# Reshaping a minibinder's interface with YbgC

The target was YbgC, a bacterial acyl-CoA thioester hydrolase.

Target sequence: MLKHKTNIRVRYADTDQMHYAYYGKYPEYFEVGRTDMMRELNLTYKTIEENGFMMPVHSIYINYKNPAFYDELLEVESLVGKLPEVKVHIDHKIISAERNVLICEGYVDLVFVNRETKKVCRPPEFFLKVIRPFFNKDK

The starting design was a minibinder of 70 residues.

Starting sequence: MKEVVVIKIKEHLEDFLDGNTRKVFELIDREMREALKAFSEEDKKTLIIRLDWLLLPQAIVIIEIRKGER

Structure prediction before any mutation:
Amino acid sequence: MLKHKTNIRVRYADTDQMHYAYYGKYPEYFEVGRTDMMRELNLTYKTIEENGFMMPVHSIYINYKNPAFYDELLEVESLVGKLPEVKVHIDHKIISAERNVLICEGYVDLVFVNRETKKVCRPPEFFLKVIRPFFNKDK
Amino acid sequence: MKEVVVIKIKEHLEDFLDGNTRKVFELIDREMREALKAFSEEDKKTLIIRLDWLLLPQAIVIIEIRKGER
């Protein structure tokens, strides 16, 4: 499986008068997590675009458990549990590194789109060959 | 209780598809803040939020917010 952790500090601009992050910020925290994961693999959005594709979000699901507070250090966990077939499914958890509690959990589904045709397509081989080693059972 | 919001994103669609997602998420955050006014502070402890993109031809995001299980 492919797993990655990213640290995010809750900024003042993310919060309200109660000093915890607005619910609408957590999709952005997920995005930071998966973007960092892809960067570590040299599969940035720029690289995907250069290969003639886009990888937009298809859907997001978030189950909120605990608020995250201003200036709190969060761990965003990104997990690809299986080799993608059409959707790239990434499970996310956000954990307070300071309180050791689950803030939220959920997932993001992304799809590949061919830039010329604007049609959804299977993940291209340049992407699959980078991530396939994380799903090899015999190693 | 459930709130459903539909956001038209046609003006930001090209940027979104290219990975420049900031404007779309800003719109989502704004609409969520308004929709969350329908929920009590207790309900907000266990919210479930689902976002679905219908990119072509509609160019919309559907936000569903509901109370989770306790």
């Amino acid at each position: 499986m492919l797993k990655h952790k990213t640290n995010i500090r809750v900024r003042y601009a993310d919060t309200d008068q109660m000093h915890y992050a607005y619910y609408g910020k957590y999709p952005e925290y997920f995005e930071v997590g998966r973007t960092d994961m892809m960067r570590e693999l040299n599969l940035t959005y720029k690289t995907i675009e250069e290969n003639g594709f886009m990888m937009p979000v298809h859907s997001i699901y978030i189950n909120y458990k605990n608020p995250a507070f201003y200036d709190e250090l969060l761990e965003v966990e990104s997990l690809v549990g299986k080799l993608p077939e059409v959707k790239v499914h990434i499970d996310h958890k956000i954990i307070s590194a300071e309180r050791n509690v689950l803030i939220c959990e959920g997932y993001v589904d992304l799809v590949f789109v061919n830039r010329e045709t604007k049609k959804v397509c299977r993940p291209p081989e340049f992407f699959l060959k980078v991530i396939r080693p994380f799903f090899n059972k015999d190693k | 209780m459930k709130e459903v919001v539909v956001i038209k994103i046609k003006e930001h669609l090209e940027d979104f598809l290219d990975g420049n997602t900031r404007k779309v998420f800003e719109l989502i955050d704004r609409e969520m803040r308004e929709a969350l006014k329908a929920f009590s502070e207790e309900d907000k402890k266990t919210l479930i939020i689902r976002l679905d993109w219908l990119l072509l031809p509609q160019a919309i995001v559907i936000i569903e917010i509901r109370k989770g299980e306790r």

The site on the target comprised a strand from V57 to Y64, the preceding loop with M54 and P56, and a mostly helical stretch from Y22 to R34. The binder's second strand paired with the target strand, while its helices covered the surrounding surface.

All structures and binding effects described here came from computation, with nothing measured in the laboratory. Each trial was compared with the parent sequence, meaning the best design up to that point, and every swap was made in the binder.

## Trial 1: F25->Y, R33->F and I49->Q

In the binder's second helix, F25 touched target I60 and R33 touched target Y22. On the pairing strand, I49 formed a backbone hydrogen bond with target I62 and rested against target Y64. On this prediction, the three swaps made binding far weaker, and they were discarded.

The variant could not be placed reliably on the target. Burying a polar glutamine may have been costly, but no single swap could be blamed.

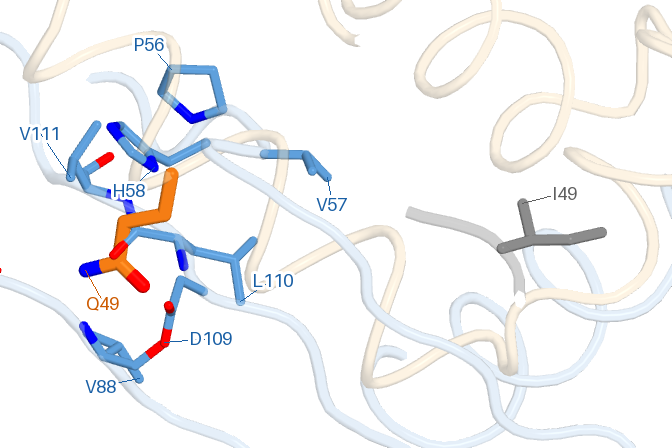
I49->Q, with the variant overlaid on the parent's pose, the old side chain gray, the new one orange, and target residues including P56, V57 and H58 blue. Dashes in these pictures mark polar contacts in a single prediction; the text goes by what most predictions agree on, which may be fewer bonds.

## Trial 2: L51->I

Binder L51, on the pairing strand, met target I60 through both a backbone hydrogen bond and its side chain. With L51->I, predicted target engagement improved greatly, and the variant became the parent sequence.

I51 kept both interactions. Elsewhere, binder D29 gained a hydrogen bond to target Y22, and binder L17 left target M54. Isoleucine branches close to the backbone and favors strands, so it may have steadied the pairing.

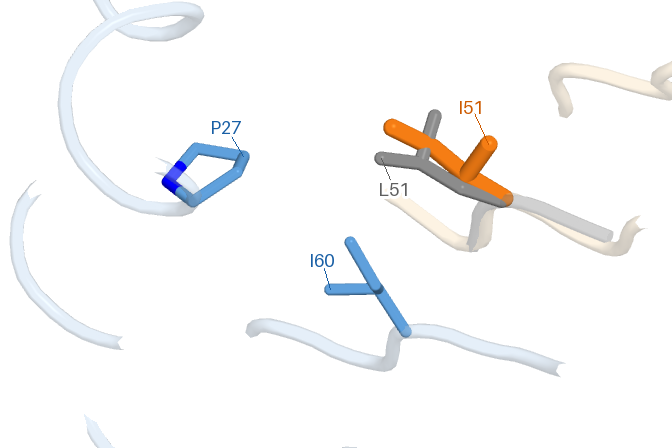
L51->I beside target P27 and I60.

## Trial 3: F16->L

In the binder's first helix, F16 leaned on target P56. With leucine there, expected affinity fell sharply, so phenylalanine stayed.

L16 found no lasting partner. Binder L17 regained target M54, but contacts with target Y20, Y22 and Y23 were lost. The smaller side chain probably could not reach the nonpolar surface that the ring had covered.

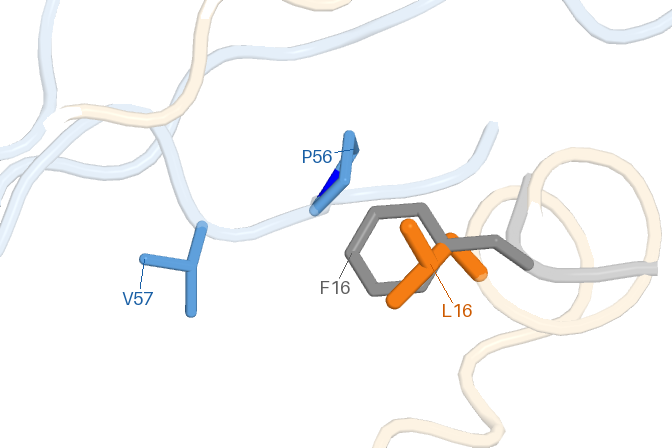
F16->L with target P56 and V57.

## Trial 4: R33->Q

Binder R33 lay against target Y22 and shared a backbone hydrogen bond with it. When R33->Q was introduced, modelled binding improved, and the swap was carried forward.

Q33 still touched target Y22, without the hydrogen bond. Binder F16 and L17 picked up target V57 and M54, while binder D29 and E41 lost contacts, and binder D18 approached the similarly charged target E49. These mixed changes offered no clear explanation for the gain.

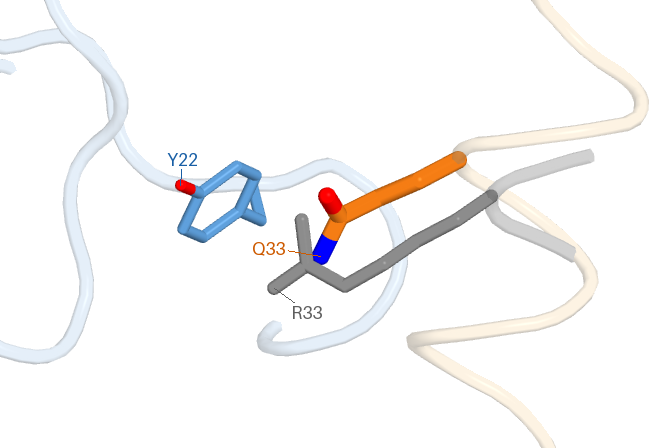
R33->Q next to target Y22.

## Trial 5: W53->F

On the binder's pairing strand, W53 spanned target V57, H58, S59 and I60, with a backbone hydrogen bond to H58. The swap pushed predicted binding upward and entered the parent sequence.

F53 kept all of these except target S59. Binder I51 settled against target I60, binder D18 moved away from target E49, and binder F16 lost target P56. The smaller ring may have let the strands fit together more comfortably.

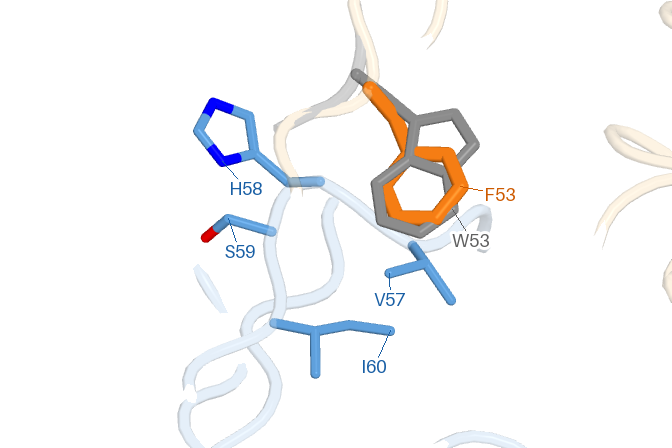
W53->F along target V57, H58, S59 and I60.

## Trial 6: D29->K

Binder D29, in the second helix, sat against target G24. On this prediction, reversing its charge made little difference, and the parent sequence stood.

K29 reached target Y22 and K25 as well as G24. Any benefit from the added contact may have been offset by bringing two lysines together.

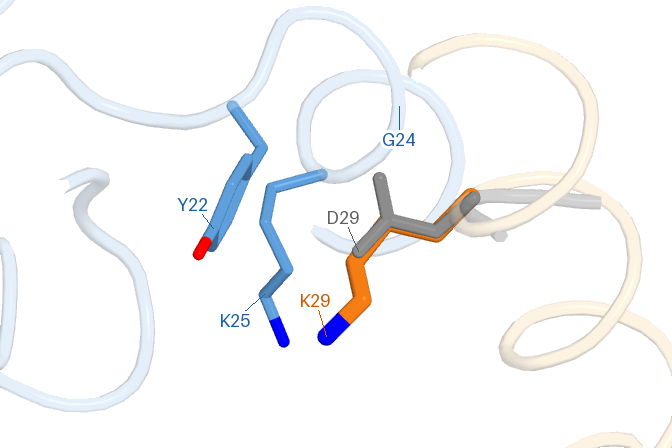
D29->K near target Y22, G24 and K25.

## Trial 7: F25->R

Binder F25 nestled among target P27, E28, E31 and I60. With F25->R, computed target engagement was greatly reduced, and the swap was dropped.

R25 formed a salt bridge with target E31 but gave up the ring's packing. Binder T21 lost its hydrogen bond to that glutamate, and binder F16 and D18 also lost contacts. One new charge pair apparently could not replace a ring bridging the target's helix and strand.

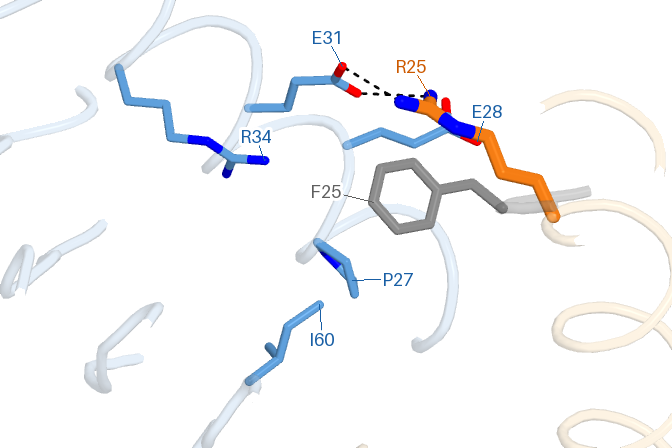
F25->R among target P27, E28, E31, R34 and I60.

## Trial 8: D18->R, Q33->R and I49->V

Binder D18, in the first helix, formed a salt bridge with target R115. Binder Q33 touched target Y22, and binder I49 met target I62 and Y64. With the three swaps together, expected affinity increased, and all passed into the parent sequence.

R18 now lay against target E49 and formed a salt bridge with it. The restored R33 touched target Y22, close to the positive target K25, while V49 preserved the strand contacts. The new salt bridge was a plausible contributor, though the trial did not separate the effects.

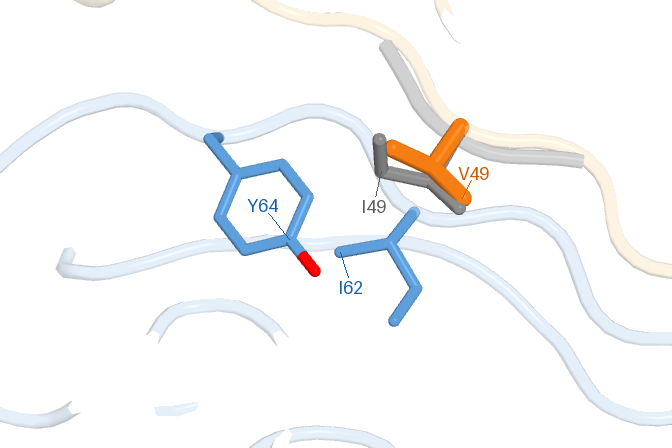
I49->V opposite target I62 and Y64.

## Trial 9: T21->N

Early in the binder's second helix, T21 touched target E31 and hydrogen bonded to it. When asparagine was introduced, modelled binding stayed about the same, so threonine remained.

N21 reproduced both interactions, suggesting that either small polar side chain could serve. Added contacts from binder F16 to target P56 and binder F53 to target S59 brought no evident benefit.

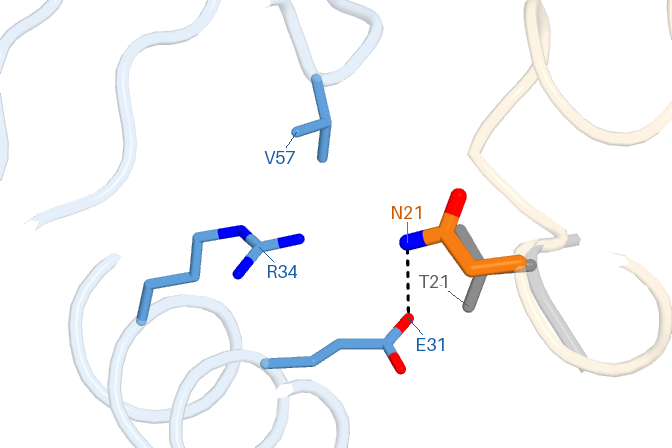
T21->N with target E31, R34 and V57.

## Trial 10: F25->Y

The ring of binder F25 still contacted target P27, E28, E31 and I60. Adding a hydroxyl moved predicted binding neither up nor down appreciably, and the swap was not kept.

Y25 lost target I60 but hydrogen bonded to target R34, perhaps an even trade. This made tyrosine a less likely cause of the first trial's result, although the parent sequence had changed since then.

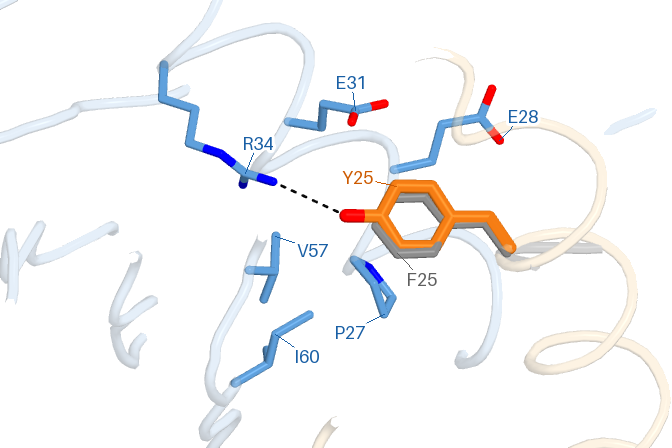
F25->Y amid target P27, E28, E31, R34 and I60.

## Trial 11: R33->W

Binder R33 rested on target Y22, near the like charge of target K25. On this prediction, tryptophan left binding essentially unchanged, and arginine stayed.

W33 touched target D16 and Y22 and removed the charge conflict, which implied that the repulsion had cost little.

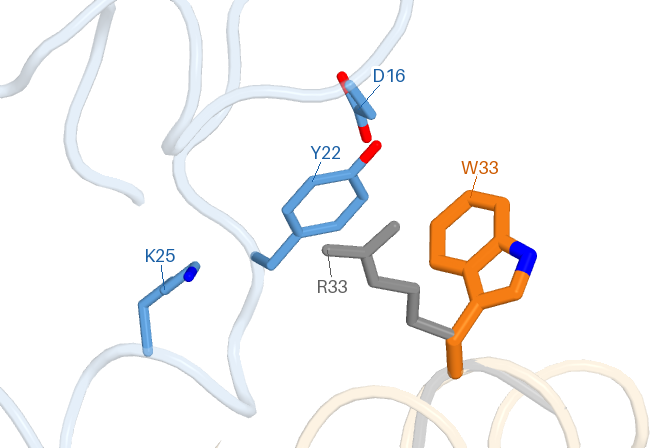
R33->W beside target D16, Y22 and K25.

## Trial 12: K44->L

In the binder's third helix, K44 lay along target Y23 and made a backbone hydrogen bond to it. With K44->L, computed target engagement was comparable to that of the parent sequence, which was retained.

L44 made the same contacts. They probably depended on the backbone and side-chain carbons, with little need for a charge.

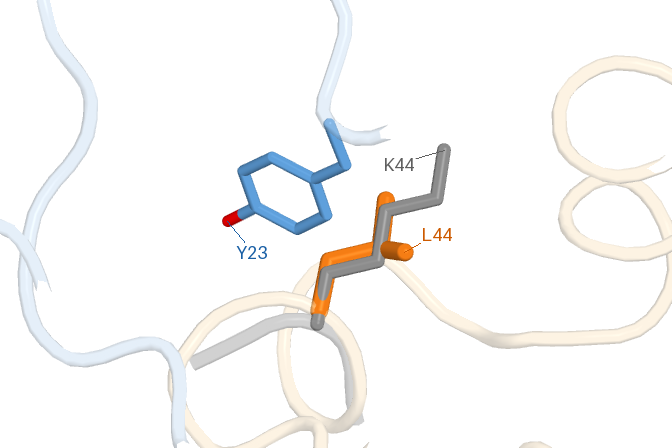
K44->L next to target Y23.

## Trial 13: E26->Q

Binder E26, in the second helix, only grazed target E28. After the swap, expected affinity stayed put, as did the parent sequence.

Q26 had no consistent contact with the target, so this position was probably too peripheral for its charge to matter.

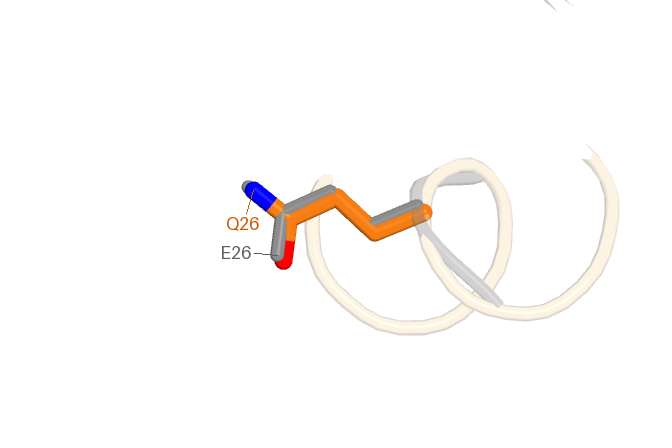
E26->Q, with no target residue near enough to draw.

## Trial 14: I48->V

On the binder's pairing strand, I48 touched target Y61. When valine was introduced, modelled binding hardly changed, and isoleucine was kept.

V48 reached the same tyrosine. Both side chains suit strands, and the extra carbon seemed dispensable.

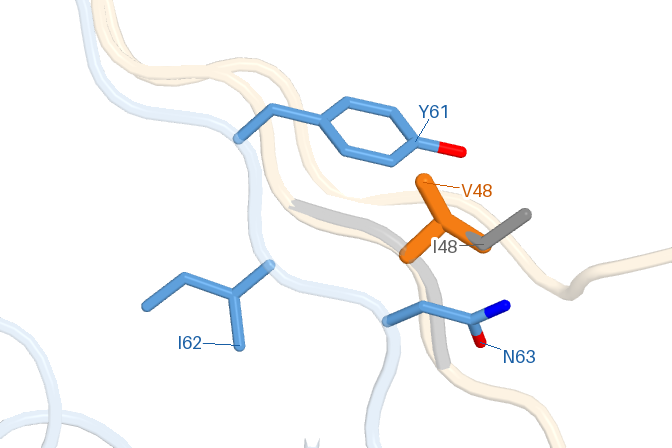
I48->V across from target Y61, I62 and N63.

## Trial 15: G19->V

Binder G19, in the loop between the first two helices, brushed target E31 and Y45. The swap pushed predicted binding steeply downward and was rejected.

V19 held no stable contact, binder T21 lost target E31, and binder L55 lost target P56. Glycine permits tight turns that valine resists, so the swap may have distorted the loop and displaced other parts of the interface.

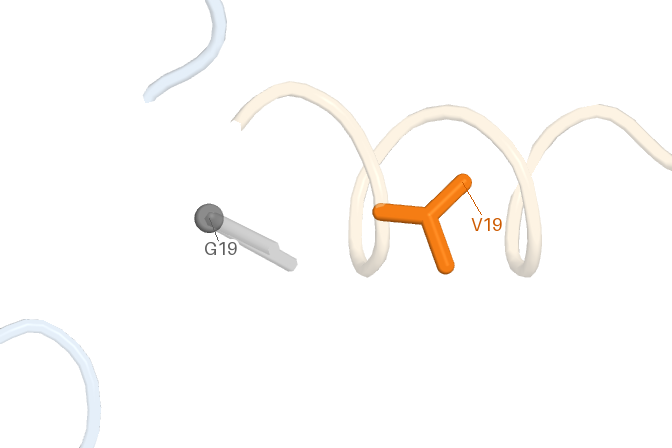
G19->V, with the parent overlaid on the variant's pose and no target residue near enough to draw.

## Trial 16: E26->N, R33->V and R50->I

Binder E26 skimmed target E28, binder R33 touched target Y22, and binder R50, on the pairing strand, hydrogen bonded to target Y107. On this prediction, the three swaps left binding about the same, and none was adopted.

N26 grazed target K25, V33 kept target Y22, and I50 traded the hydrogen bond for contact with target Y61. Each swap may have been neutral, or their effects may have cancelled.

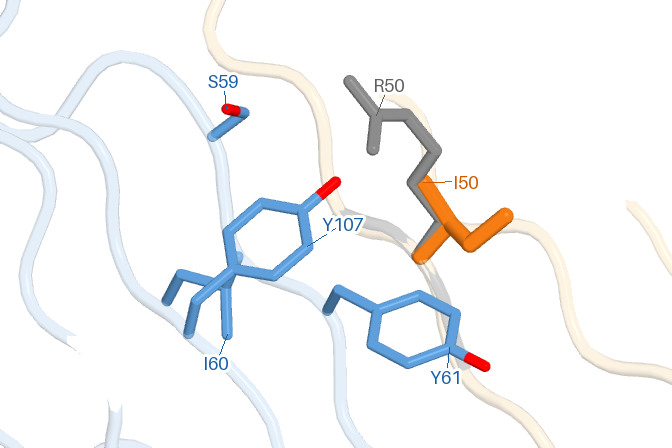
R50->I with target S59, I60, Y61 and Y107.

## What this target wants from a binder

The best design came from trial 8 and was predicted to bind far better than the start. It carried D18->R, I49->V, L51->I and W53->F, with position 33 back at arginine.

Final sequence: MKEVVVIKIKEHLEDFLRGNTRKVFELIDREMREALKAFSEEDKKTLIVRIDFLLLPQAIVIIEIRKGER

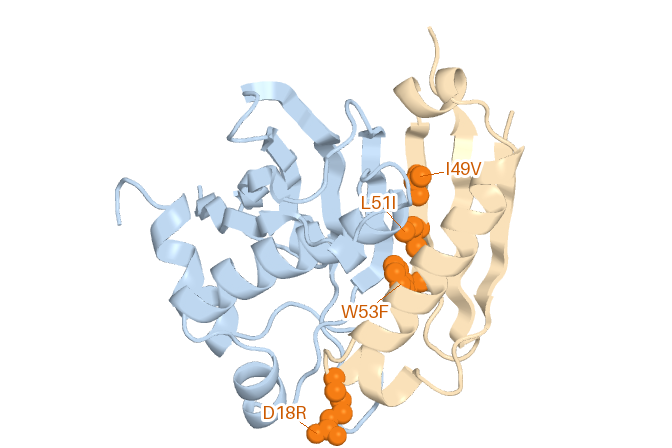
The final complex, with the target pale blue, the binder pale orange and side chains that differ from the start as orange spheres.

The predictions favored a binder strand whose positions 47, 49, 51 and 53 paired with the backbone of target Y64, I62, I60 and H58 and carried nonpolar side chains. Isoleucine was strongly preferred to leucine at 51, and phenylalanine did better than tryptophan at 53.

In the binder's helices, they favored phenylalanine at 16 near target P56 and V57, an aromatic ring at 25, and a small hydrogen bond donor at 21 facing target E31. Arginine at 18, opposite target E49, and valine at 49 were supported only as part of a combination. Binder positions 26, 29, 33, 44 and 48 allowed more freedom.

The swaps to avoid, on these predictions, were leucine at 16, arginine at 25, valine in place of the loop glycine at 19, and the combination of F25->Y, R33->F and I49->Q.